# Reshaping a Three-Helix Minibinder Against a Barrel Surface

The target is an outer membrane protein beta-barrel domain-containing protein from Mucilaginibacter; the chain used here may be one domain of it. Proteins of this class fold as a closed barrel of beta strands in the bacterial outer membrane.

Target sequence: MYSQPARTSIGIGAGINRPFKSGYGLGRDRVLQANIRLNNNLALMPLLGWETIAGGKNINDRSGFDAGFLNLAAKYFVSKNVFTYAGPSVYVGGSDGGVVGLGGSAGAGYNWNLDDYSSLEFSLRADALPTHLQAGTLIGLRVAYQFNFKPW

The starting design is a 65-residue minibinder built from three helices.

Starting design: DEIEEALEALFEGLFEDGFFELFFAIIASLNPEDRKALEKAKKNFEKLREAFRKFIEEMKKREKR

Computed backbone of the complex, before any changes:
């Protein structure tokens, strides 16, 4: 191994999503994420976020909800810039609030290094929400801006 | 139209003042010795904000045909 990329980064991100189930409006999320690089191909990505899913506009449509979540993902870089990821999630919230449930997230994305200190991450994802939130699976996009700490 | 709504949602999520300020405060706490890198990152973030705003405005112009 000759040269190493940044071993640790912290980023903020925003995303949009839509449940597969009908009757919901646009979903939005905000996340704080970290990447802890284990080697050239693998990183751990803990992610803390807040999900807001709008209700539908018709009288018989579903109600929206909010939930906080923690996703603990592994990131695999199939090339220098392209990665996949997957990991379990814990969600807290919903219409009643305070209910905890298990879910997961998986996806693929592209990492664009802007300079030595910062990068921009784009991802397509599928999130499996816990059953108490009722929305099921989401498909979404996320953009994250990341600060790269110096290599050790 | 739906694309415009989605782009506005992404912009609001990423660039709303309180969220990115917290982000940079956390970085400053974890990396107090490399102030120069932090300032460059803040400049890159602001450039991204302006580029994204311009992109949204361009998309709006295209929809007004």
């Amino acid at each position: 191994m000759y040269s190493q990329p940044a071993r640790t980064s912290i980023g903020i991100g925003a995303g949009i999503n839509r449940p597969f189930k009908s009757g919901y409006g646009l979903g939005r999320d905000r996340v704080l994420q970290a990447n802890i690089r284990l080697n050239n191909n693998l990183a751990l990505m803990p992610l803390l976020g807040w999900e807001t899913i709008a209700g539908g506009k018709n009288i018989n449509d579903r109600s929206g909800f909010d939930a906080g979540f923690l996703n603990l993902a592994a990131k695999y870089f199939v090339s220098k810039n392209v990665f996949t990821y997957a990991g379990p999630s814990v969600y807290v919230g919903g219409s009643d609030g305070g209910v905890v449930g298990l879910g997961g997230s998986a996806g693929a994305g592209y990492n664009w290094n802007l300079d030595d200190y910062s990068s921009l991450e784009f991802s397509l994802r599928a999130d499996a929400l816990p059953t108490h939130l009722q929305a099921g699976t989401l498909i979404g996009l996320r953009v994250a801006y990341q600060f790269n700490f110096k290599p050790w | 139209d739906e694309i415009e709504e989605a782009l506005e949602a992404l912009f609001e999520g990423l660039f709303e003042d309180g969220f990115f300020e917290l982000f940079f405060a956390i970085i400053a706490s974890l990396n107090p010795e490399d102030r120069k890198a932090l300032e460059k990152a803040k400049k890159n973030f602001e450039k991204l904000r302006e580029a994204f705003r311009k992109f949204i405005e361009e998309m709006k112009k295209r929809e007004k045909r």

Every structure and every verdict below was computed, not measured at the bench, and any of them may be mistaken.

The starting design laid its helices across several strands of the barrel. On helix 1, Leu10 sat against target Ala14, Gly15 and Ile16, and Leu14 against target Ile12 and Gly13. Glu5 rested on target Leu26, Ala9 on target Arg28, and Glu12 formed a salt bridge with that same arginine. Helix 2 supplied a greasy row: Phe19 and Phe23 covered target Ile12 and its neighbors, while Ile27 and Leu30 met target Phe147 and Phe149. On helix 3, Ala37 and Ala41 lay close to target Phe147, Asn44 hydrogen-bonded to target Asp115 and Ser118, Phe45 packed on target Ile12 and Tyr145, and Leu48 on target Leu120. Each variant below is compared with the baseline, the best design up to that point.

## 1. Ala37Arg and Ala41Ile

Both mutations fell on helix 3. Ala37 packed against target Tyr117 and Phe147. Ala41 touched target Phe147, and its backbone hydrogen-bonded to target Tyr145. The variant was a poorer predicted binder, and the baseline stood. The model gave no trustworthy placement for either new side chain, so contacts cannot explain the result. A plausible inference is that two larger residues, one of them charged, crowded a place where alanine had fitted.

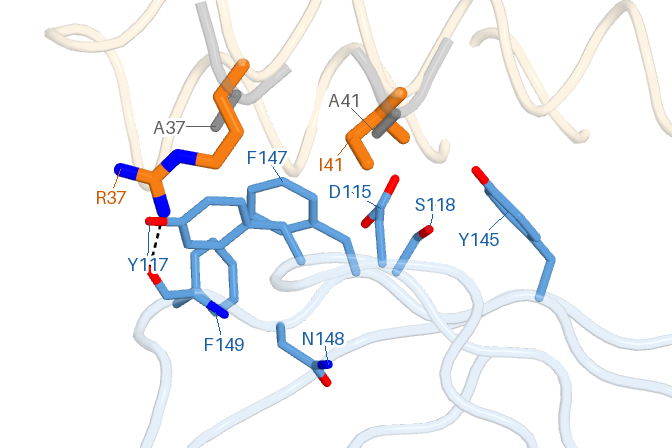
The mutations Ala37Arg and Ala41Ile near target Tyr117, Ser118, Tyr145 and Phe147, with the old side chains in gray, the new ones in orange and the target's residues in blue. In every panel, a dashed line is a polar contact in that particular model; the description keeps to bonds found in a majority of the models.

## 2. Leu10Phe and Phe24His

Leu10, on helix 1, packed on target Ala14, Gly15 and Ile16. Phe24, on helix 2, only grazed target Tyr145. With both replaced, the design became a far poorer predicted binder and was set aside. Again no reliable arrangement emerged to inspect. Phenylalanine is bulkier than leucine and may have been too large for the space beside target Gly15, though the histidine could equally have contributed.

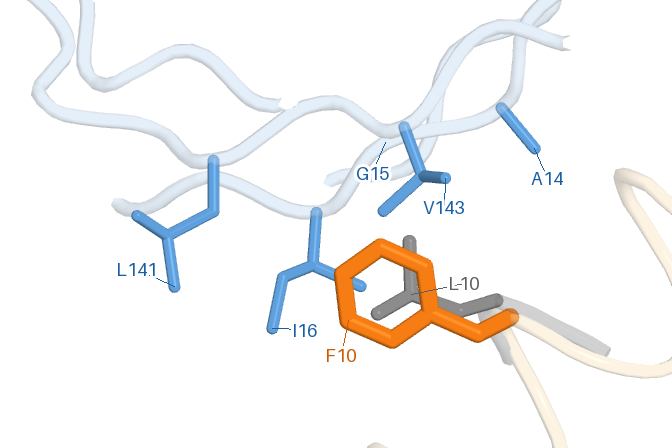
The mutation Leu10Phe near target Ala14, Gly15, Ile16, Leu141 and Val143.

## 3. Ala41Ser and Glu50Ala

This variant returned to position 41, where alanine packed on target Phe147 and made its backbone hydrogen bond to target Tyr145. Glu50, farther along helix 3, had no lasting contact with the target. The pair was a better predicted binder, so both mutations entered the baseline. Ser41 kept the earlier contacts, and its side chain added hydrogen bonds to target Ser118 and Tyr145. That small polar group probably helped, since position 50 still touched nothing, but the two were not tested apart.

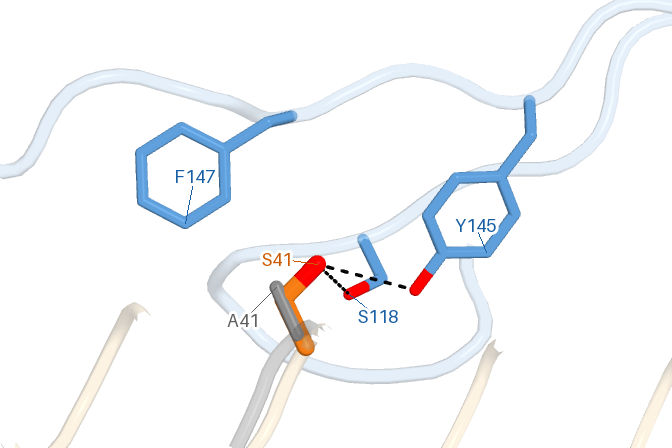
The mutation Ala41Ser near target Ser118, Tyr145 and Phe147.

## 4. Leu10Ile and Ile27Val

Leu10 still covered target Ala14, Gly15 and Ile16, and Ile27, on helix 2, packed on target Phe147. Exchanging both gave a better predicted binder, and the two mutations were carried forward. Ile10 now touched target Gly15, Ile16 and Val143, and Val27 held on to target Phe147. Nearby, Ala6 reached target Ile16 and Leu14 reached target Ala14, while Ser41 lost its bond to target Ser118. The likely gain was a closer fit from greasy side chains of slightly different shape; the share due to each is unknown.

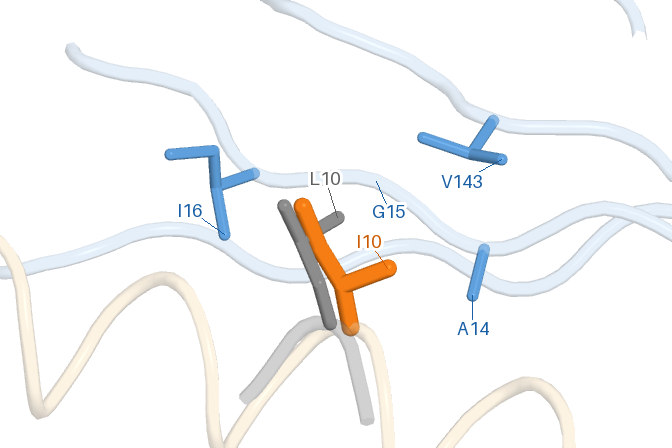
The mutation Leu10Ile near target Ala14, Gly15, Ile16 and Val143.

## 5. Ala9Ile and Lys40Arg

Ala9, on helix 1, packed on target Arg28, and Lys40, on helix 3, lay against target Asp115. The variant came out level with the baseline as a predicted binder, and neither mutation was kept. Ile9 spread over target Ile16, Leu26 and Arg28. Arg40 packed on target Tyr117 and hydrogen-bonded to it, but no longer packed on target Asp115. The added contacts brought no predicted gain, and the model does not show why.

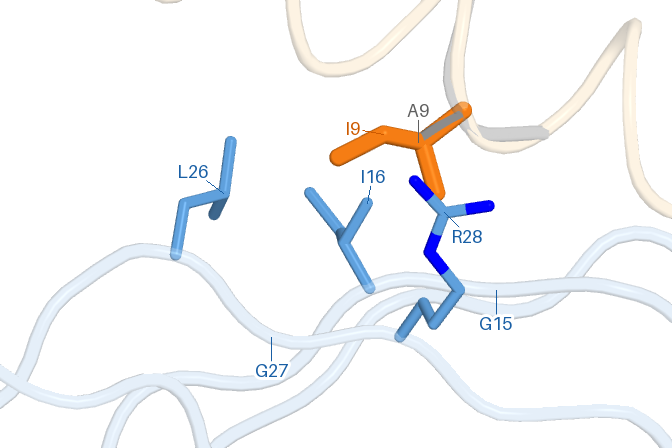
The mutation Ala9Ile near target Gly15, Ile16, Leu26 and Arg28.

## 6. Gly13Ile and Leu30Val

Gly13, on helix 1, skimmed past target Ala14 and Arg30. Leu30, near the end of helix 2, packed on target Phe149. Together these changes made a far poorer predicted binder, and the baseline was unchanged. Ile13 did pack on target Ala14 and Arg30, and Val30 still met target Phe149, so the listed contacts hardly foretell so large a drop. One possibility is that a branched side chain was too bulky where glycine had let the helix lie close.

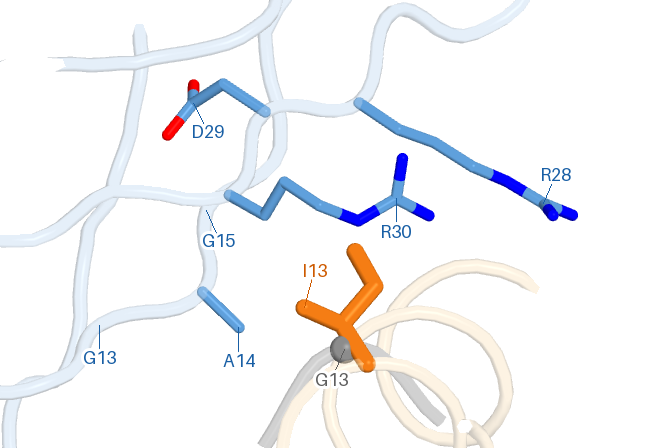
The mutation Gly13Ile near target Gly13, Ala14, Arg28 and Arg30.

## 7. Ala9Ile, Leu22Trp, Ala37Gly and Leu48Val

Ala9 packed on target Arg28, Ala37 on target Tyr117 and Phe147, and Leu48 on target Leu120; Leu22, on helix 2, had no steady partner. The four changes together yielded a better predicted binder and became part of the baseline. Ile9 covered target Ile16, Leu26 and Arg28, Trp22 found target Leu32, and Val48 stayed on target Leu120. Gly37 merely skimmed its old partners. Ser41 regained its bond to target Ser118, and the backbone of Phe45 bonded to target Tyr145. Added greasy contact at positions 9 and 22 may have helped, but no single mutation can claim the gain.

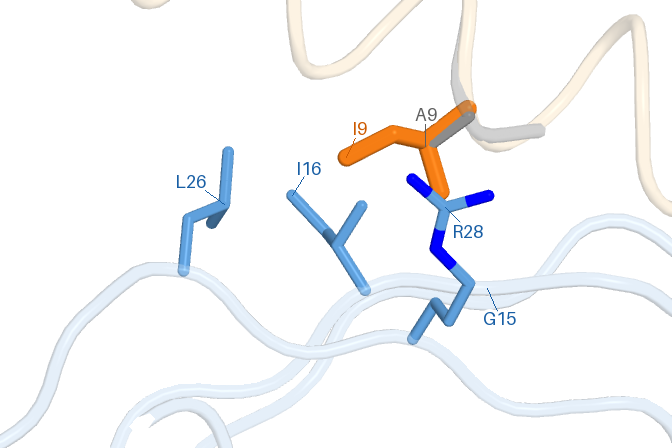
The mutation Ala9Ile near target Gly15, Ile16, Leu26 and Arg28.

## 8. Glu5Leu, Ala6Tyr, Ile9Leu and Glu16Tyr

Glu5 packed on target Leu26, Ala6 on target Ile16, and Ile9 on target Ile16, Leu26 and Arg28. Glu16, in the loop after helix 1, brushed target Arg30. This variant was a poorer predicted binder and was dropped. Tyr6 gained target Leu26 and a hydrogen bond to target Arg18, yet Leu5 touched nothing, Leu9 lost target Leu26, and Glu2 lost its salt bridge with target Arg18. Removing two acids beside an arginine-rich surface probably cost favorable charge.

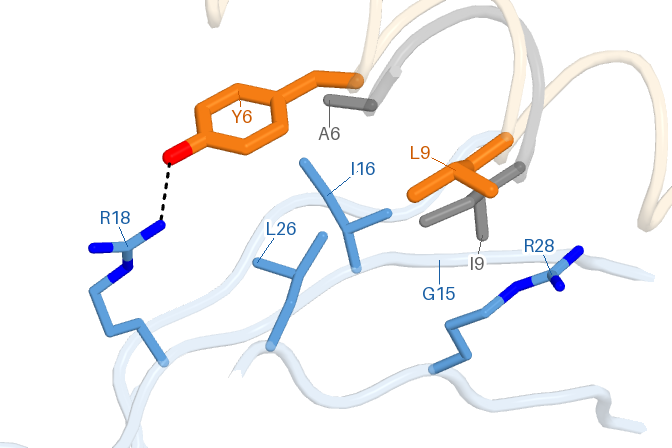
The mutations Ile9Leu and Ala6Tyr near target Ile16, Arg18, Leu26 and Arg28.

## 9. Glu16Leu, Phe20Leu, Leu30Glu and Phe52Leu

Glu16 brushed target Arg30, Phe20 brushed target Ile12, and Leu30 packed on target Phe149; Phe52, on helix 3, had no steady contact. The result was a far poorer predicted binder, and the baseline stayed in place. No dependable pose remained from which to read new contacts. Setting a charged glutamate where leucine had met an aromatic ring is one likely source of trouble, among four candidates.

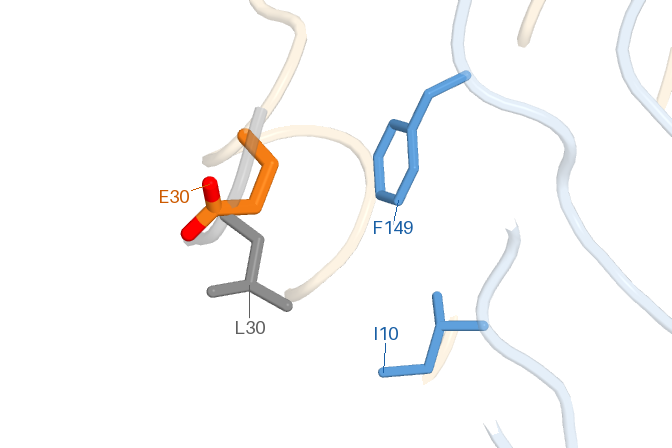
The mutation Leu30Glu near target Ile10 and Phe149.

## 10. Asp34Met and Phe45Met

Asp34, in the loop before helix 3, just reached target Tyr117. Phe45 packed on target Tyr145 and hydrogen-bonded to it through its backbone. The double change was a poorer predicted binder and went no further. Met34 packed on target Tyr117, Phe147 and Phe149, but Met45 kept only the packing on target Tyr145. Leu30 came away from target Phe149, and Asn44 lost its bond to target Ser118. New greasy contact evidently did not compensate; losing an aromatic ring opposite target Tyr145 may be part of the reason.

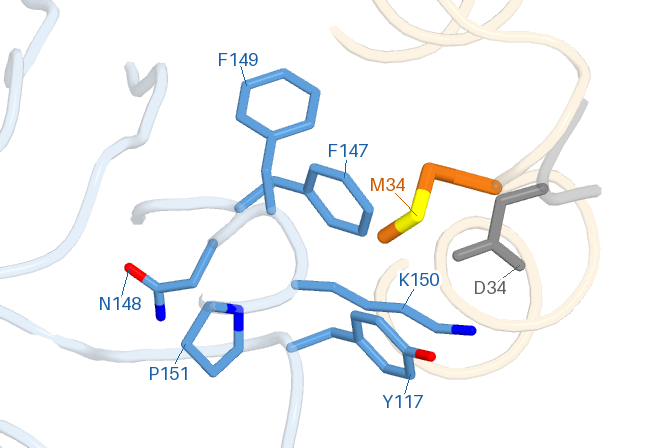
The mutation Asp34Met near target Tyr117, Phe147, Phe149 and Lys150.

## 11. Glu2Arg, Leu14Trp, Glu16Asp and Leu30Lys

Glu2, at the start of helix 1, formed a salt bridge with target Arg18. Leu14 packed on target Ile12 and Gly13, Glu16 brushed target Arg30, and Leu30 packed on target Phe149. Changing all four produced a far poorer predicted binder, so none was kept. The model offered no believable pose. Swapping an acid for a base opposite target Arg18 would be expected to turn attraction into repulsion, but the other three changes may matter as much.

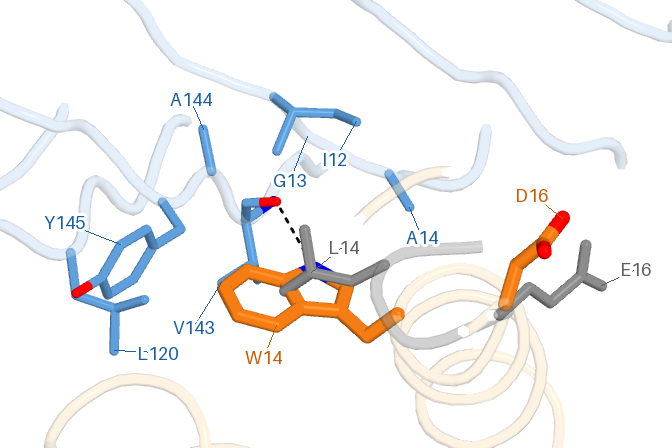
The mutations Leu14Trp and Glu16Asp near target Ile12, Gly13, Ala14 and Val143.

## 12. Glu2Pro and Asn44Asp

Glu2 held its salt bridge with target Arg18, while Asn44, on helix 3, hydrogen-bonded to target Asp115 and Ser118. With both altered, the design was a poorer predicted binder, and the baseline survived. Pro2 touched nothing. Asp44 kept its bond to target Ser118 but brought a second negative charge close to target Asp115. Lost attraction at one end and new repulsion at the other would both fit the result.

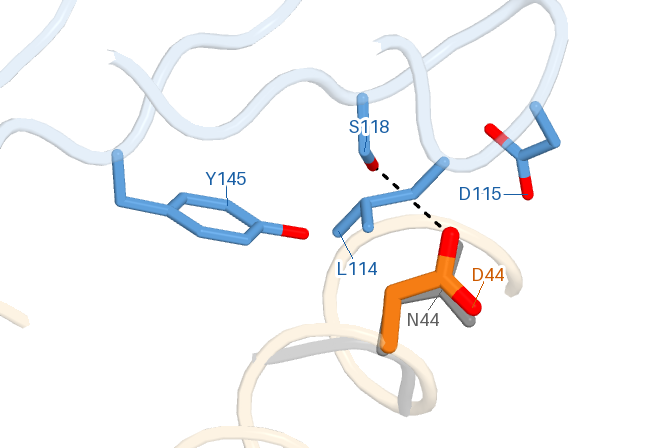
The mutation Asn44Asp near target Leu114, Asp115, Ser118 and Tyr145.

## 13. Asn31Ala, Leu38Ile, Lys40Arg and Met59Val

Asn31, in the loop after helix 2, packed on target Phe149. Leu38 grazed target Phe147, Lys40 lay on target Asp115 and Tyr117, and Met59 was clear of the target. The combination was a better predicted binder, and all four mutations joined the baseline. Ala31 stayed on target Phe149, Ile38 now packed firmly on target Phe147, and Arg40 kept target Tyr117 alone. Glu16 also packed on target Arg30, although Ile10 let go of target Ala14. Fuller greasy contact at position 38 is a reasonable, unproven explanation.

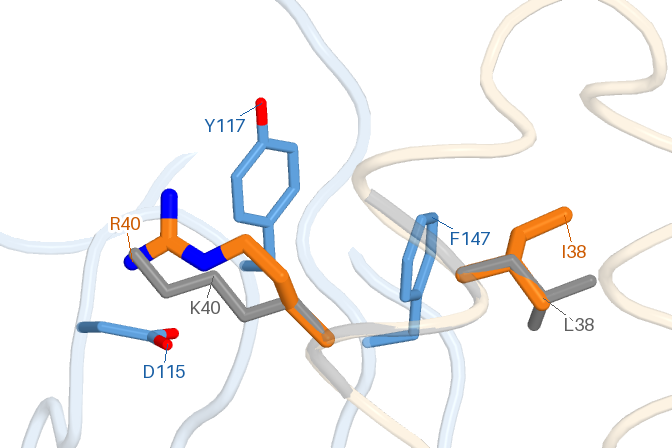
The mutations Lys40Arg and Leu38Ile near target Asp115, Tyr117 and Phe147.

## 14. Ile9Val, Ile26Asn, Ser41Leu and Phe45Glu

Ile9 covered target Ile16, Leu26 and Arg28, and Ile26 brushed target Ile10 and Leu32. Ser41 bonded to target Ser118 and Tyr145 and packed on target Phe147; Phe45 packed on target Tyr145. The fourfold change was a far poorer predicted binder and was rejected. Val9 lost target Leu26, Asn26 touched nothing, and Leu41 gave up its side-chain hydrogen bonds. Glu16 lost its salt bridge with target Arg30, though Asp17 gained one. Polar groups replacing greasy ones at 26 and 45 probably hurt, in proportions that remain unknown.

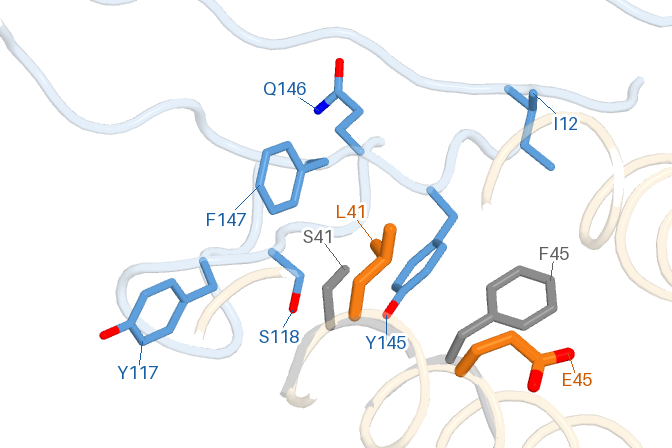
The mutations Ser41Leu and Phe45Glu near target Ile12, Ser118, Tyr145 and Phe147.

## 15. Lys36Glu and Lys47Arg

Both lysines sat on helix 3 without steady contact with the target. Replacing them left the predicted binding about where it was, and the baseline was retained. Glu36 and Arg47 touched nothing either, which probably explains why even a reversal of charge at position 36 made little difference.

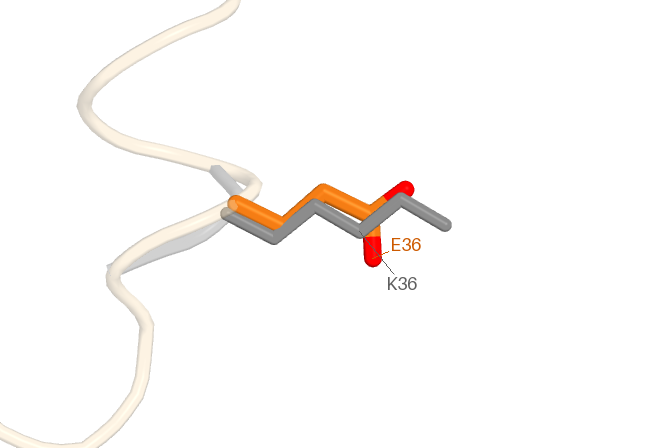
The mutation Lys36Glu, with no target residue close enough to be drawn.

## 16. Glu2His, Leu14Ile, Phe20Gln and Phe24Leu

Glu2 paired with target Arg18, and Leu14 packed on target Ile12 and Gly13. Phe20 and Phe24, on helix 2, brushed target Ile12 and Tyr145 respectively. The variant proved a far poorer predicted binder and was discarded. Ile14 shifted to target Gly13, Ala14 and Val143, while His2, Gln20 and Leu24 made no steady contact. Glu5 also came off target Leu26. Loss of the acid at position 2 and of two aromatic rings is the likeliest cause, but the contributions cannot be separated.

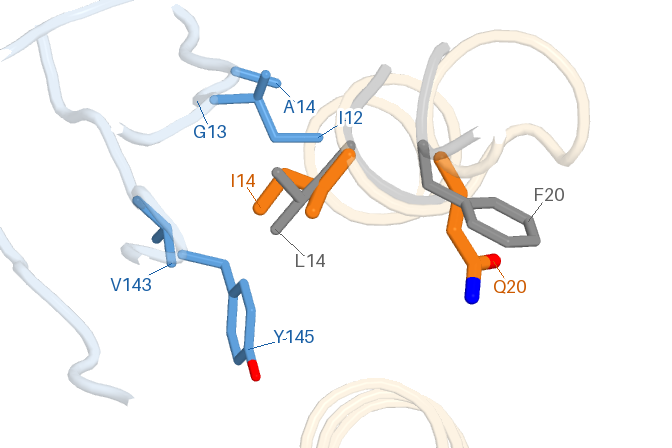
The mutations Leu14Ile and Phe20Gln near target Ile12, Gly13, Ala14 and Val143.

## 17. Glu2Ser, Ile9Thr, Ile10Val and Phe19Leu

Glu2 again began in its salt bridge with target Arg18. Ile9 covered target Ile16, Leu26 and Arg28; Ile10 packed on target Gly15, Ile16 and Val143; and Phe19 packed on target Ile12 and Arg30. Trimming all four gave a poorer predicted binder, leaving the baseline as it was. Ser2 touched nothing, Thr9 lost target Leu26, and Leu19 lost target Arg30, whereas Val10 kept every partner. Smaller side chains probably covered the surface less well.

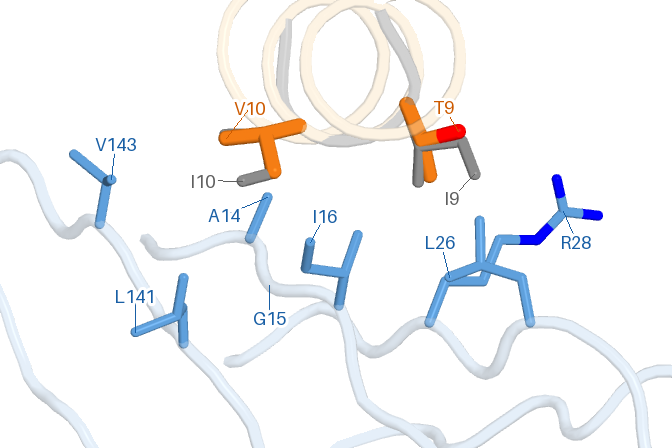
The mutations Ile10Val and Ile9Thr near target Gly15, Ile16, Leu26 and Val143.

## 18. Ala6Phe, Ile9Arg, Glu16Gln and Trp22Asp

Ala6 packed on target Ile16, Ile9 on target Ile16, Leu26 and Arg28, and Trp22 on target Leu32. Glu16 held a salt bridge with target Arg30. This set made a far poorer predicted binder and was abandoned. Phe6 added target Leu26, but Arg9 stood close to target Arg28, like charge to like, and Gln16 and Asp22 lost contact altogether. Glu2 also lost its salt bridge with target Arg18. Unfavorable charge along helix 1 is a likely reason.

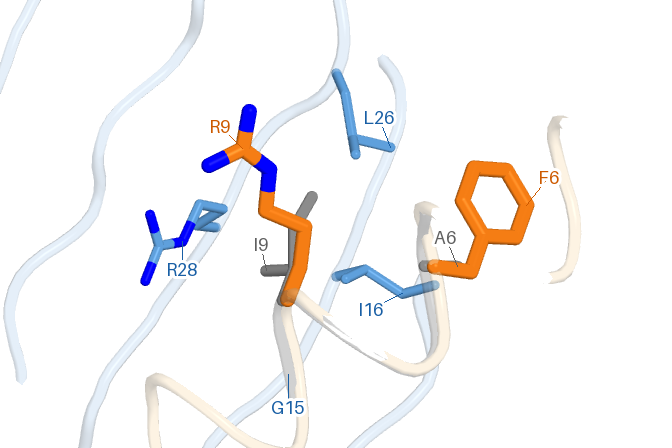
The mutations Ile9Arg and Ala6Phe near target Gly15, Ile16, Leu26 and Arg28.

## 19. Gly37Leu and Ser41Leu

Gly37 skimmed target Tyr117 and Phe147. Ser41 bonded to target Ser118 and Tyr145 and packed on target Phe147. The two leucines made the design a poorer predicted binder, and the baseline was not replaced. Leu37 packed on target Tyr117 and Phe147, and Leu41 on target Tyr117, Ser118 and Phe147, but the side-chain hydrogen bonds of Ser41 were gone. Elsewhere, Ala31 left target Phe149 and Gly13 lost its backbone bond to target Arg30. The extra bulk may have shifted the helices.

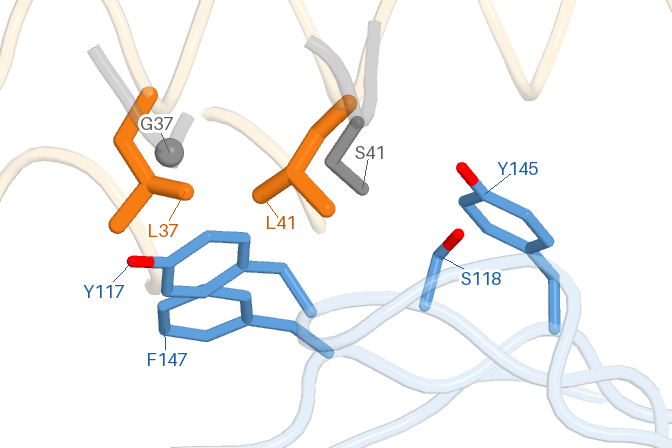
The mutations Ser41Leu and Gly37Leu near target Tyr117, Ser118, Tyr145 and Phe147.

## The final design

The best design was therefore the baseline set by the thirteenth variant, a far better predicted binder than the starting design.

Final design: DEIEEALEIIFEGLFEDGFFEWFFAIVASLAPEDRKGIERSKKNFEKVRAAFRKFIEEVKKREKR

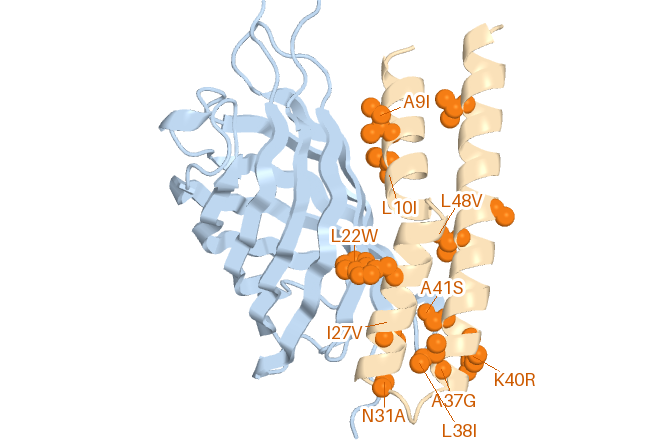
The whole final complex, with the target in pale blue, the binder in pale orange, and the side chains that differ from the start as orange spheres.

## What this target wants from a binder

The predictions favor a greasy center with charge at its edge. On helix 1, position 10 did best with isoleucine: phenylalanine and valine appeared only in losing sets. Position 9 seems to want isoleucine over target Ile16, Leu26 and Arg28, though its first trial brought no gain; leucine, valine, threonine and arginine all came in poorer company. Leu14 and Gly13 are best left alone on present evidence.

Around target Arg18, Arg28 and Arg30, the predictions favor acids. Glu2 and Glu16 were each replaced several times, never with success, although always alongside other mutations. Glu12, never varied, kept its salt bridge with target Arg28. Adding positive charge here looks unwise.

Helix 2 should offer large greasy side chains: Phe19, Phe23, Trp22 and Leu30, with the smaller Val27 facing target Phe147. Valine, glutamate and lysine at position 30 all belonged to far poorer variants.

Helix 3 calls for more restraint. A small residue is favored at position 37, and serine at 41, where it can hydrogen-bond to target Ser118 and Tyr145; isoleucine and leucine there fared worse. Asn44 suits target Asp115 better than an acid appears to, Phe45 suits target Tyr145, and Ile38 and Val48 supply modest greasy contact. Positions 36 and 47, which face away from the target, seem free to change.

Because most mutations were tested in groups, these are leanings rather than rules. The broader lesson is that added contacts did not guarantee a better prediction: fit and matching charge appeared to matter more.